The target was a resolvase/invertase-type recombinase catalytic domain-containing protein from Actinomycetota.

Target sequence: MRVVGYIREPSVPADTETAFVQSERIRRWTAEYGHQLIAVCRDVAAADGEASRDGYRALLGILGTGDVDAVVVASLEALSPDKVLQEIMIKDLRSRGVTVVSTDPEDVAELADTEAAPLRVLVRDVLARLDRYREEMAVVEAPTPVPARDLVVELLPAEEPPVWGPHESATHTARPSA

Starting minibinder sequence: MSKEGESKEEKRERYKKEMREQLDEKLEKIAEKEGIEPDEELRNLFKELADNILDMSEDQLREMFKRIFEHVERLKRR

The predicted pose of the binder on its target:
């Protein structure tokens, strides 16, 4: 697989998650499974209150090339110490066509076993059901083929509560969608 | 107003009802697995989530989940 790593150095040296340790775990994982590590995007947690996610934005930019199979993190805590935000970020990454991988065996078990993390499962199920509702309502609410433009939303179908596709022009319908 | 056999309002009501039922089941499972007894405040948090889920922004939803997580942790320490 072609994979991109994501690293977030904590603002307080906790005990486990230096950028070096995270990088080493990602490199070992990719080598062990014979994957191609094409980039590593890096953030430093800001203590100031404004989220500095320049590394995460760079990651999303690389995913936009469409040539990445997975995002790998040393642990899910690299995405965020907040488990709710972890689930939101995982959902966002998956909607962009990549799998999310953690090198931490406990994270792998938690993601695979819905019984082990009931609060995480709560968040995931609510977000998924909300997406289904919005998707179903968008189909109902898009009966008029008026060529109105949204920019990026139509390229990534599950981003915001738009009413329908970004533009419906005759030239756009050359490729059928289900 | 939709022209389907189920109106938009009826579909919205059905989703809210189904969400409420699922959240009730989730609350019971969380209580069992976390070893807690749900109090009135936790039940009200789940009810608030169920009643407002379809109108919540992403930030409101995050805040709601954080309140639930924090309250579950408080109950575990008792």
């Amino acid at each position: 697989m072609r994979v991109v790593g994501y690293i977030r150095e904590p603002s307080v040296p906790a005990d486990t998650e230096t950028a070096f340790v995270q990088s080493e775990r990602i490199r070992r994982w990719t080598a062990e499974y014979g994957h191609q590590l094409i980039a590593v995007c890096r953030d430093v947690a800001a203590a100031d209150g404004e989220a500095s996610r320049d590394g995460y934005r760079a990651l999303l930019g690389i995913l936009g090339t469409g040539d990445v199979d997975a995002v790998v993190v040393a642990s899910l805590e690299a995405l965020s110490p907040d488990k709710v935000l972890q689930e939101i970020m995982i959902k966002d990454l998956r909607s962009r066509g990549v799998t999310v991988v953690s090198t931490d065996p406990e994270d792998v078990a938690e993601l695979a076993d819905t019984e082990a993390a009931p609060l995480r499962v709560l968040v995931r199920d609510v977000l998924a059901r909300l997406d289904r509702y919005r998707e179903e309502m968008a189909v109902v609410e898009a009966p008029t083929p008026v060529p109105a433009r949204d920019l990026v939303v139509e390229l990534l179908p599950a981003e915001e509560p738009p009413v329908w596709g970004p533009h419906e022009s005759a030239t756009h319908t050359a490729r059928p969608s289900a | 107003m939709s022209k389907e056999g189920e109106s938009k309002e009826e579909k919205r009501e059905r989703y809210k009802k189904e969400m409420r039922e699922q959240l009730d089941e989730k609350l019971e499972k969380i209580a069992e697995k976390e070893g807690i007894e749900p109090d009135e405040e936790l039940r009200n948090l789940f009810k608030e989530l169920a009643d407002n889920i379809l109108d919540m922004s992403e930030d409101q939803l995050r805040e709601m989940f954080k309140r639930i997580f924090e309250h579950v942790e408080r109950l575990k320490r008792r």

Nothing was measured in the lab; every structure and outcome came from computational prediction.

## Variant 1

Once Met56Leu/Leu61Ile was introduced, the binder was predicted to bind as before. Loop residue 56 still only grazed target Arg134, as helix 3 residue 61 did target Leu127 and Leu130. These conservative substitutions probably had little packing to alter. The starting design remained the template.

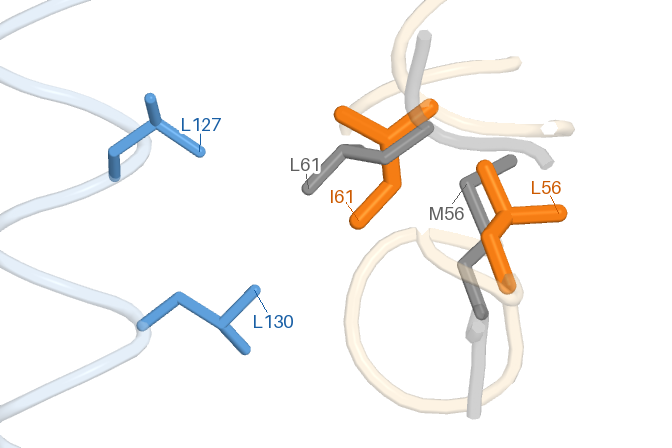
Met56Leu/Leu61Ile with target Leu127 and Leu130, showing old side chains in gray, new ones in orange and target residues in blue. Here and below, any dashes link polar atoms that lie close in one sampled model; the text goes by what most predictions agree on, which may be fewer bonds.

## Variant 2

Lys11Leu/Val72Ile seemed to leave predicted affinity intact and was not kept. In helix 1, residue 11 traded its salt bridge with target Glu136 for packing against target Tyr133, while residue 72 in helix 3 eased away from target Leu119. Gains and losses may have cancelled.

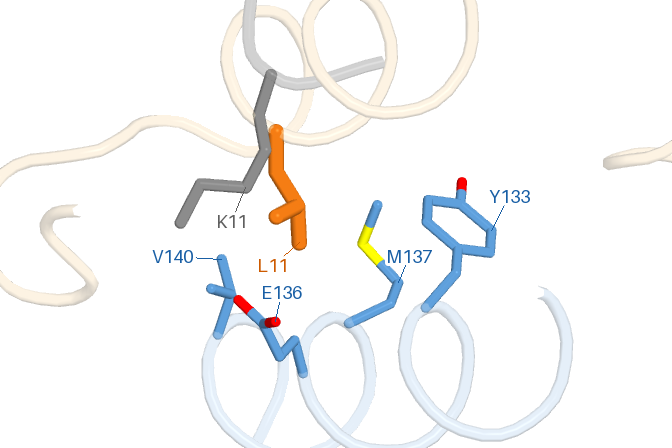
Lys11Leu with target Tyr133, Glu136, Met137 and Val140.

## Variant 3

With Lys11Ile/Gln22Leu, the binder's predicted hold tightened, and this became the template. Ile11 gave up the salt bridge to target Glu136 and lay against Tyr133, Met137 and Val140. Further along helix 1, residue 22 shifted from target Arg129 to Asp125 and Val126. Both substitutions plausibly buried more nonpolar surface, but neither was tested alone.

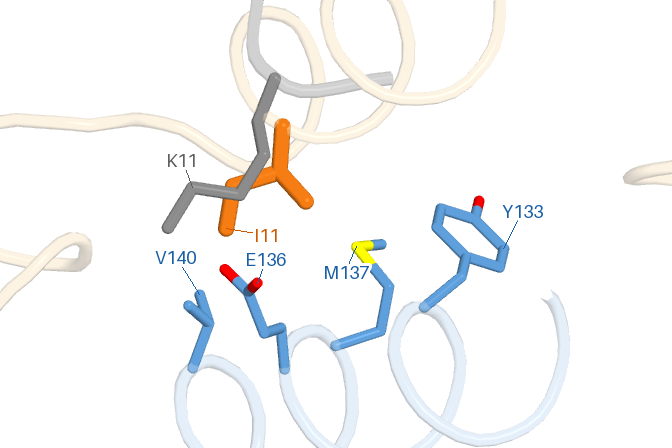
Lys11Ile with target Tyr133, Glu136, Met137 and Val140.

## Variant 4

In models of the complex, Tyr15Phe/Glu25Arg bound more favorably than the template and replaced it. Without its hydroxyl, helix 1 residue 15 lost a hydrogen bond to target Glu136 and reached Leu130, staying against Arg129 and Tyr133. Residue 25 had no lasting target contact in either form. Better burial of the ring was a likely explanation, though the substitutions were not separated.

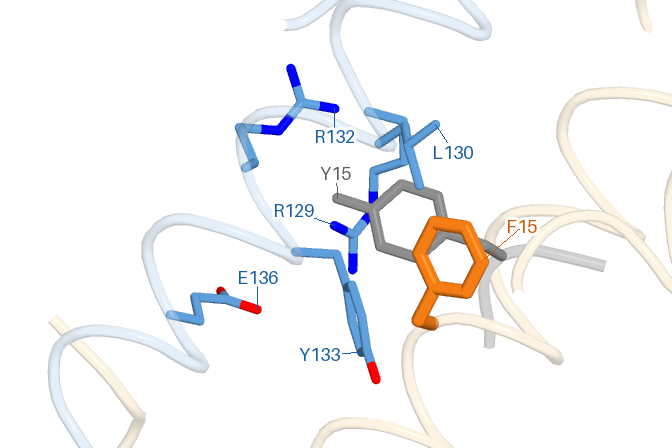
Tyr15Phe with target Arg129, Leu130, Arg132, Tyr133 and Glu136.

## Variant 5

Once Glu58Lys/Phe65Val was in place, the binder was predicted to bind more loosely, so the template stood. In helix 3, Lys58 gained contact with target Leu85 and Ile88, while Val65 reached target Leu119 but lost Leu122 and Val126. Valine was probably too small to span this hydrophobic patch.

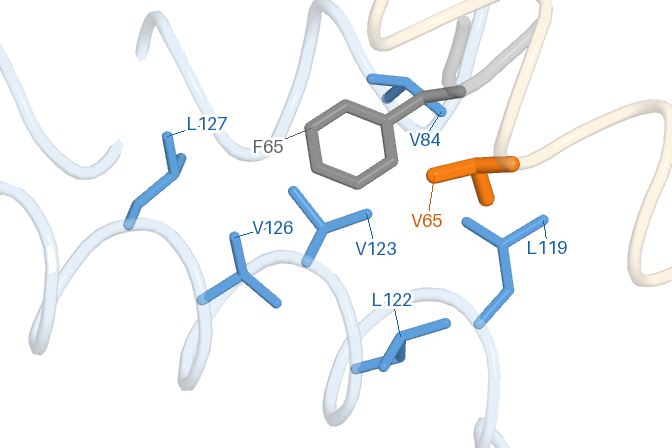
Phe65Val with target Val84, Leu119, Leu122, Val123 and Val126.

## Variant 6

Lys29Leu/Phe69Lys seemed to diminish predicted affinity sharply and was dropped. In helix 1, both residue 29 and Lys33 lost their salt bridges to target Glu115. In helix 3, Phe69 had covered target Lys83, Val84, Leu119 and Val123, whereas lysine met only Leu119. Putting a charge on that largely nonpolar surface probably compounded the losses.

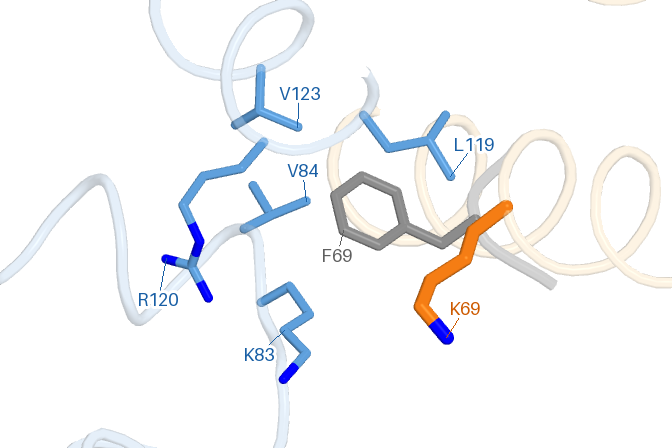
Phe69Lys with target Lys83, Val84, Leu119 and Val123.

## Variant 7

With Met1Gly/Arg62Ile, the modelled hold on the target tightened, and both substitutions entered the template. Helix 3 residue 62 moved from target Val84 and Leu85 to Leu85 and Ile88, and binder Phe65 picked up target Leu127. Residue 1 made no stable contact either way, suggesting, without proving, that isoleucine suited this aliphatic patch better than arginine.

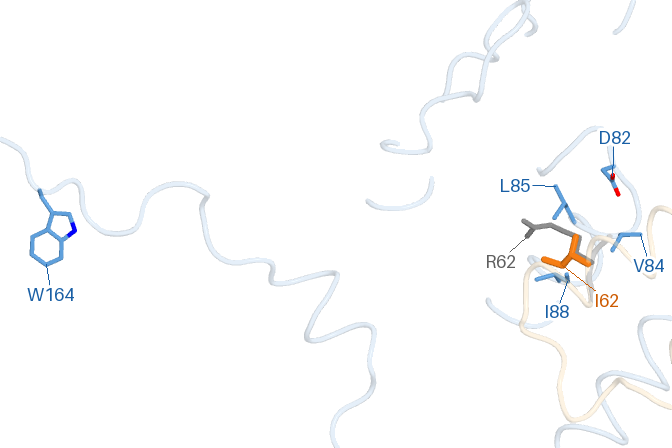
Arg62Ile with target Val84, Leu85 and Ile88.

## Variant 8

In the computed complex, Glu58Lys/Phe69Ile bound less favorably than the template and was set aside. Residue 58 only brushed target Ile88 with either charge. Ile69 retained just target Leu119, and binder Lys66 lost target Val84. Hydrophobicity alone apparently could not replace the ring's reach.

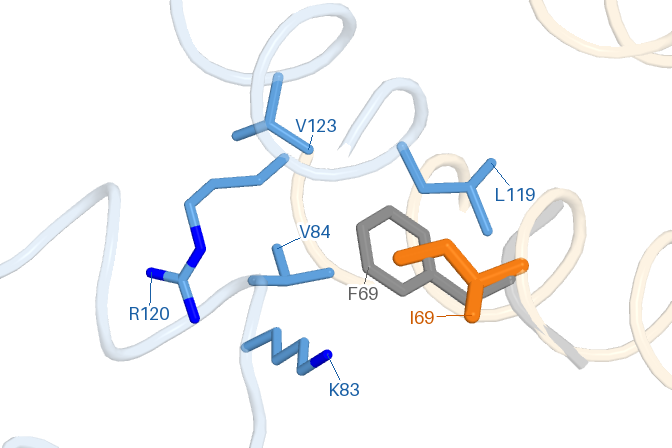
Phe69Ile with target Lys83, Val84, Leu119 and Val123.

## Variant 9

Once Leu54Val/Phe69Trp was made, the binder was expected to bind as before, and the template stayed. Val54 in helix 2 still met target Tyr133. Trp69 preserved all of phenylalanine's contacts and added target Arg120, so a larger aromatic ring seemed to fit without evident benefit.

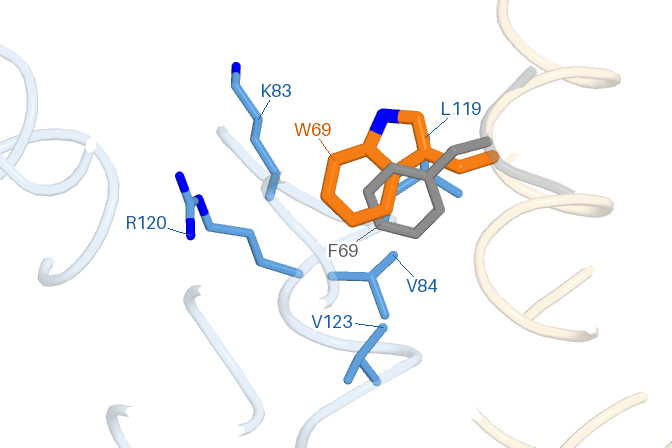
Phe69Trp with target Lys83, Val84, Leu119, Arg120 and Val123.

## Variant 10

Lys26Arg/Ile68Val appeared to leave computed affinity intact and was not carried forward. Arg26 in helix 1 kept the salt bridge to target Asp125 and added one to Glu115, but binder Lys33 lost its own bridge there. In helix 3, the shorter Val68 only skimmed target Leu119 and Leu122. Contacts seemed mostly to have been redistributed.

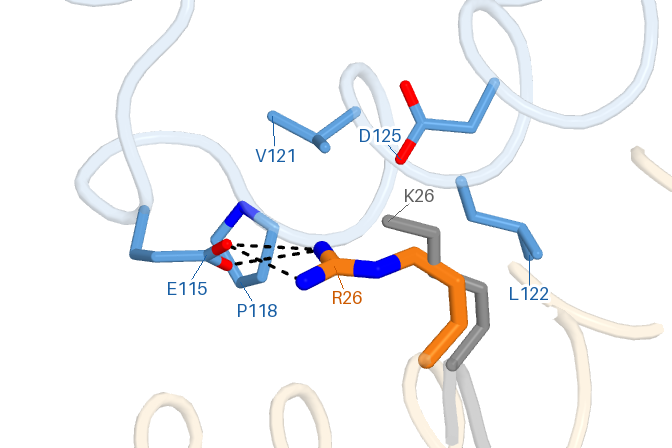
Lys26Arg with target Glu115, Val121, Leu122 and Asp125.

## Variant 11

With Lys8Met/Ile11Met, the predicted hold was unchanged, as was the template. Met8 in helix 1 lay against target Met137, Val140 and Glu141, just as lysine had, suggesting that the charge mattered little. Met11 lost target Tyr133 but kept its other partners.

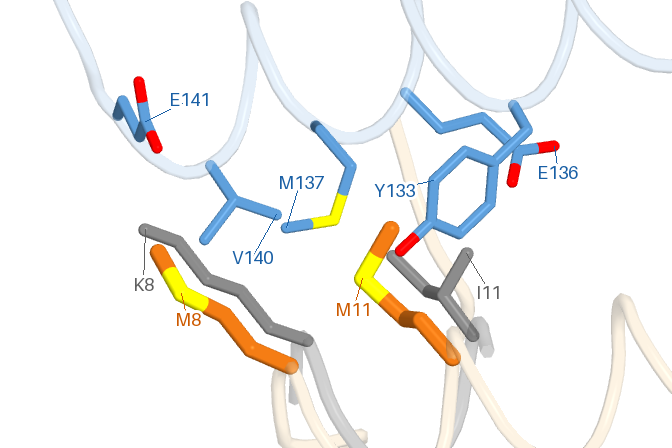
Lys8Met/Ile11Met with target Tyr133, Glu136, Met137, Val140 and Glu141.

## Variant 12

In the modelled complex, Phe15Tyr/Ile30Leu bound far less favorably than the template and was discarded. Tyr15 regained its hydrogen bond to target Glu136 but left Leu130. Elsewhere in helix 1, Leu30 lost target Leu122, and Ile11 lost target Glu136 and Val140. This again suggested that nonpolar packing at position 15 outweighed the hydrogen bond, although Ile30Leu may have shared the cost.

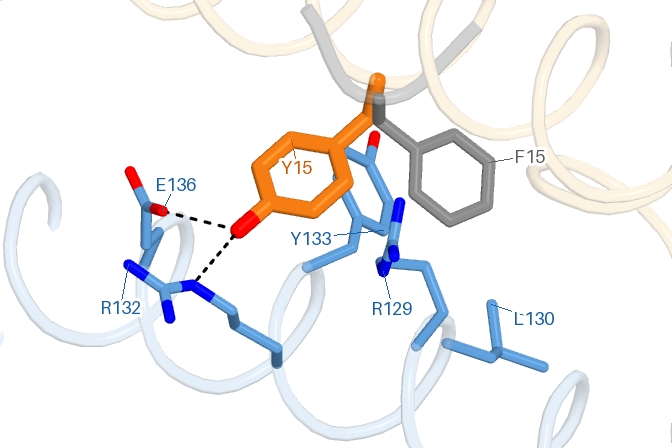
Phe15Tyr with target Arg129, Leu130, Arg132, Tyr133 and Glu136.

## Variant 13

Once Lys33Glu/Val72Leu was introduced, predicted binding loosened, and the template was retained. The charge reversal removed a salt bridge to target Glu115, a plausible cause. Leu72 still touched target Leu119, but binder Ile30, Glu34 and Phe65 lost target Leu119, Pro118 and Leu127, respectively, so disturbed packing may also have contributed.

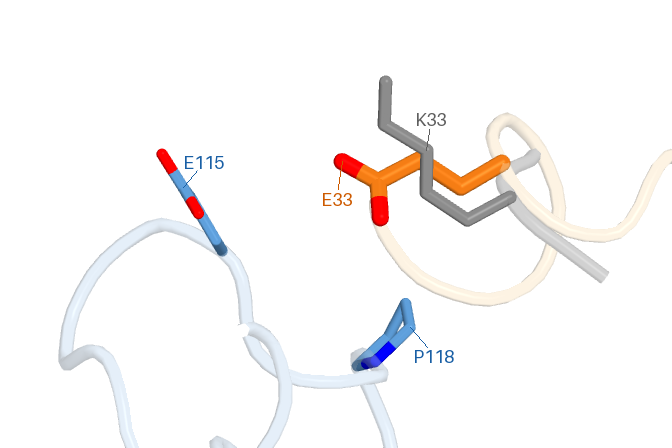
Lys33Glu with target Glu115 and Pro118.

## Variant 14

Leu54Ile/Phe69Ile seemed to diminish predicted affinity and was not kept. Ile54 stayed on target Tyr133, while Ile69 again lost target Lys83, Val84 and Val123. A similar setback with a different companion substitution in variant 8 pointed to the missing ring.

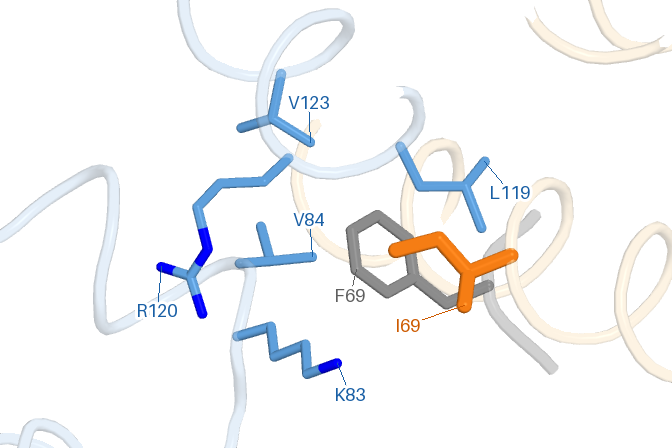
Phe69Ile with target Lys83, Val84, Leu119 and Val123.

## Variant 15

With Phe65Glu/Lys66Arg, the computed hold loosened, and the template stood. Glu65 lost target Leu122, Val126 and Leu127. Arg66 preserved the salt bridge to target Asp82 but no longer rested against Val84. A carboxylate was probably costly to bury among these aliphatic side chains.

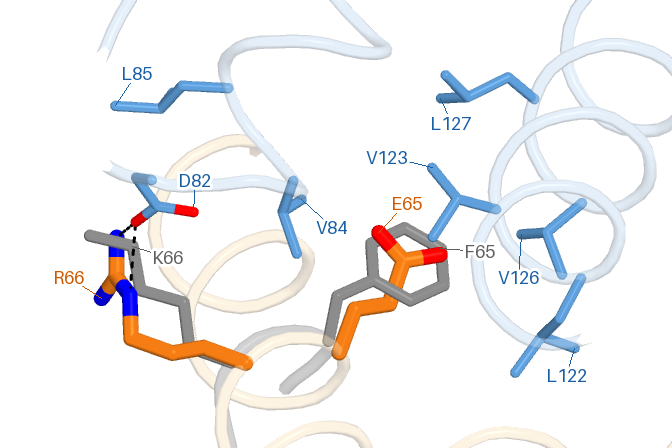
Phe65Glu/Lys66Arg with target Asp82, Val84, Leu122, Val123, Val126 and Leu127.

## Variant 16

In models of the complex, Arg12Ser/Ile68Val bound about as favorably as the template, which was kept. Arg12 in helix 1 had only grazed target Tyr133 and Met137, whereas serine formed a hydrogen bond to Tyr133. Any gain was perhaps small, or offset by Val68's lighter contact with target Leu122.

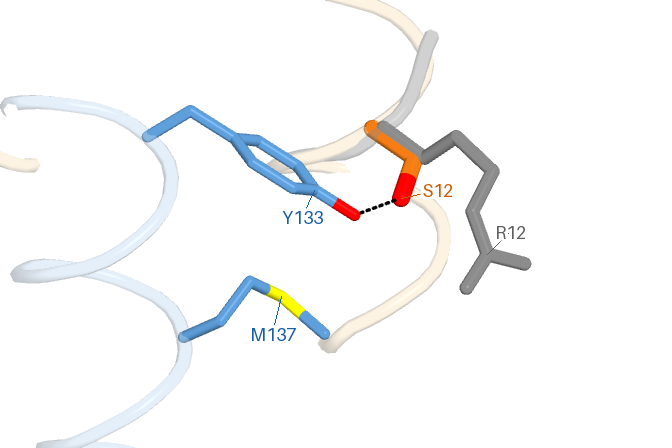
Arg12Ser with target Tyr133 and Met137.

## Variant 17

Once Arg12Ile/Ile68Val was in place, the binder was predicted to bind as before, leaving the template unchanged. Ile12 rested against target Tyr133, and Val68 again drew back from target Leu122. Position 12 thus appeared to tolerate both polar and nonpolar side chains.

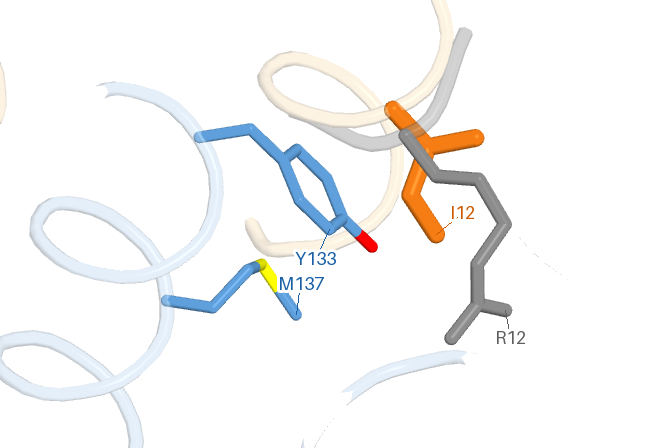
Arg12Ile with target Tyr133 and Met137.

## Variant 18

Phe65Asn/Phe69Met seemed to diminish predicted affinity greatly and was dropped. Asn65 retained only target Val84, Met69 retained only target Leu119, and binder Ile30 lost target Pro118. Removing both rings probably left much of the hydrophobic center poorly covered.

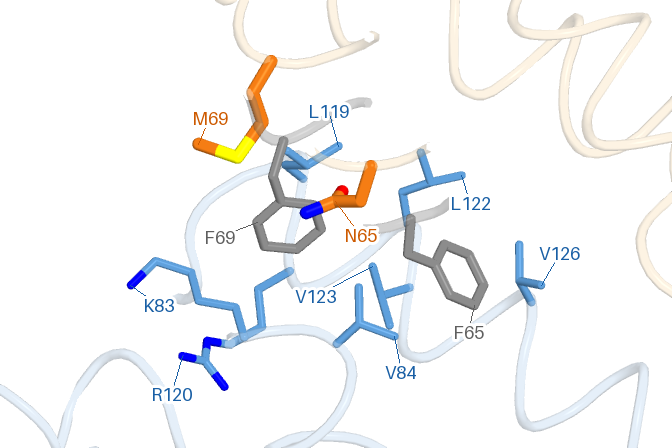
Phe65Asn/Phe69Met with target Val84, Leu119, Leu122, Val123 and Val126.

## Final design

The best design was variant 7, carrying Met1Gly/Lys11Ile/Tyr15Phe/Gln22Leu/Glu25Arg/Arg62Ile. It was predicted to bind far better than the starting design, and its interface was modelled with confidence.

Final sequence: GSKEGESKEEIRERFKKEMRELLDRKLEKIAEKEGIEPDEELRNLFKELADNILDMSEDQLIEMFKRIFEHVERLKRR

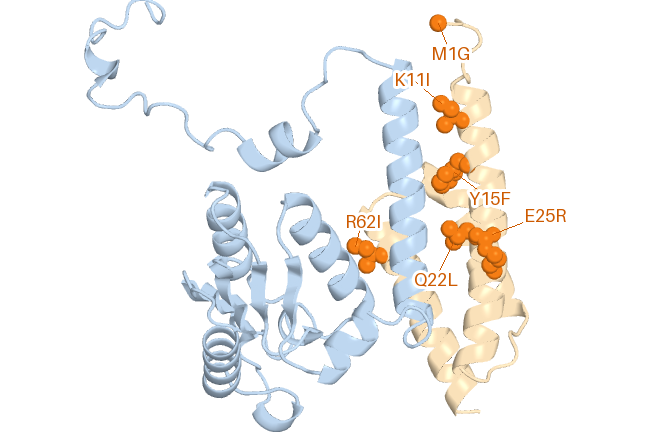
The final complex, with the target in pale blue, the binder in pale orange and side chains that differ from the start as orange spheres.

## What the predictions favored

The predictions favored aromatic rings at binder positions 65 and 69, covering the target's hydrophobic patch of Val84, Leu119, Leu122, Val123, Val126 and Leu127. Phenylalanine served at both, and tryptophan was tolerated at 69. The gains, all from paired substitutions, came with nonpolar binder residues around this center: Ile11 against target Met137 and Val140, Phe15 against Leu130 and Tyr133, Leu22 beside Asp125, and Ile62 against Leu85 and Ile88.

At the rim, the favored design paired binder Lys26 with target Asp125, Lys29 and Lys33 with target Glu115, Lys66 with target Asp82, and Glu18 with target Arg129. Binder positions 8, 12, 54 and 68 looked permissive for the substitutions tried. The predictions argued most consistently against smaller aliphatic, polar or charged side chains at 65 and 69. More tentatively, they disfavored tyrosine at 15, leucine at 30, and losing the positive charges that faced target Glu115.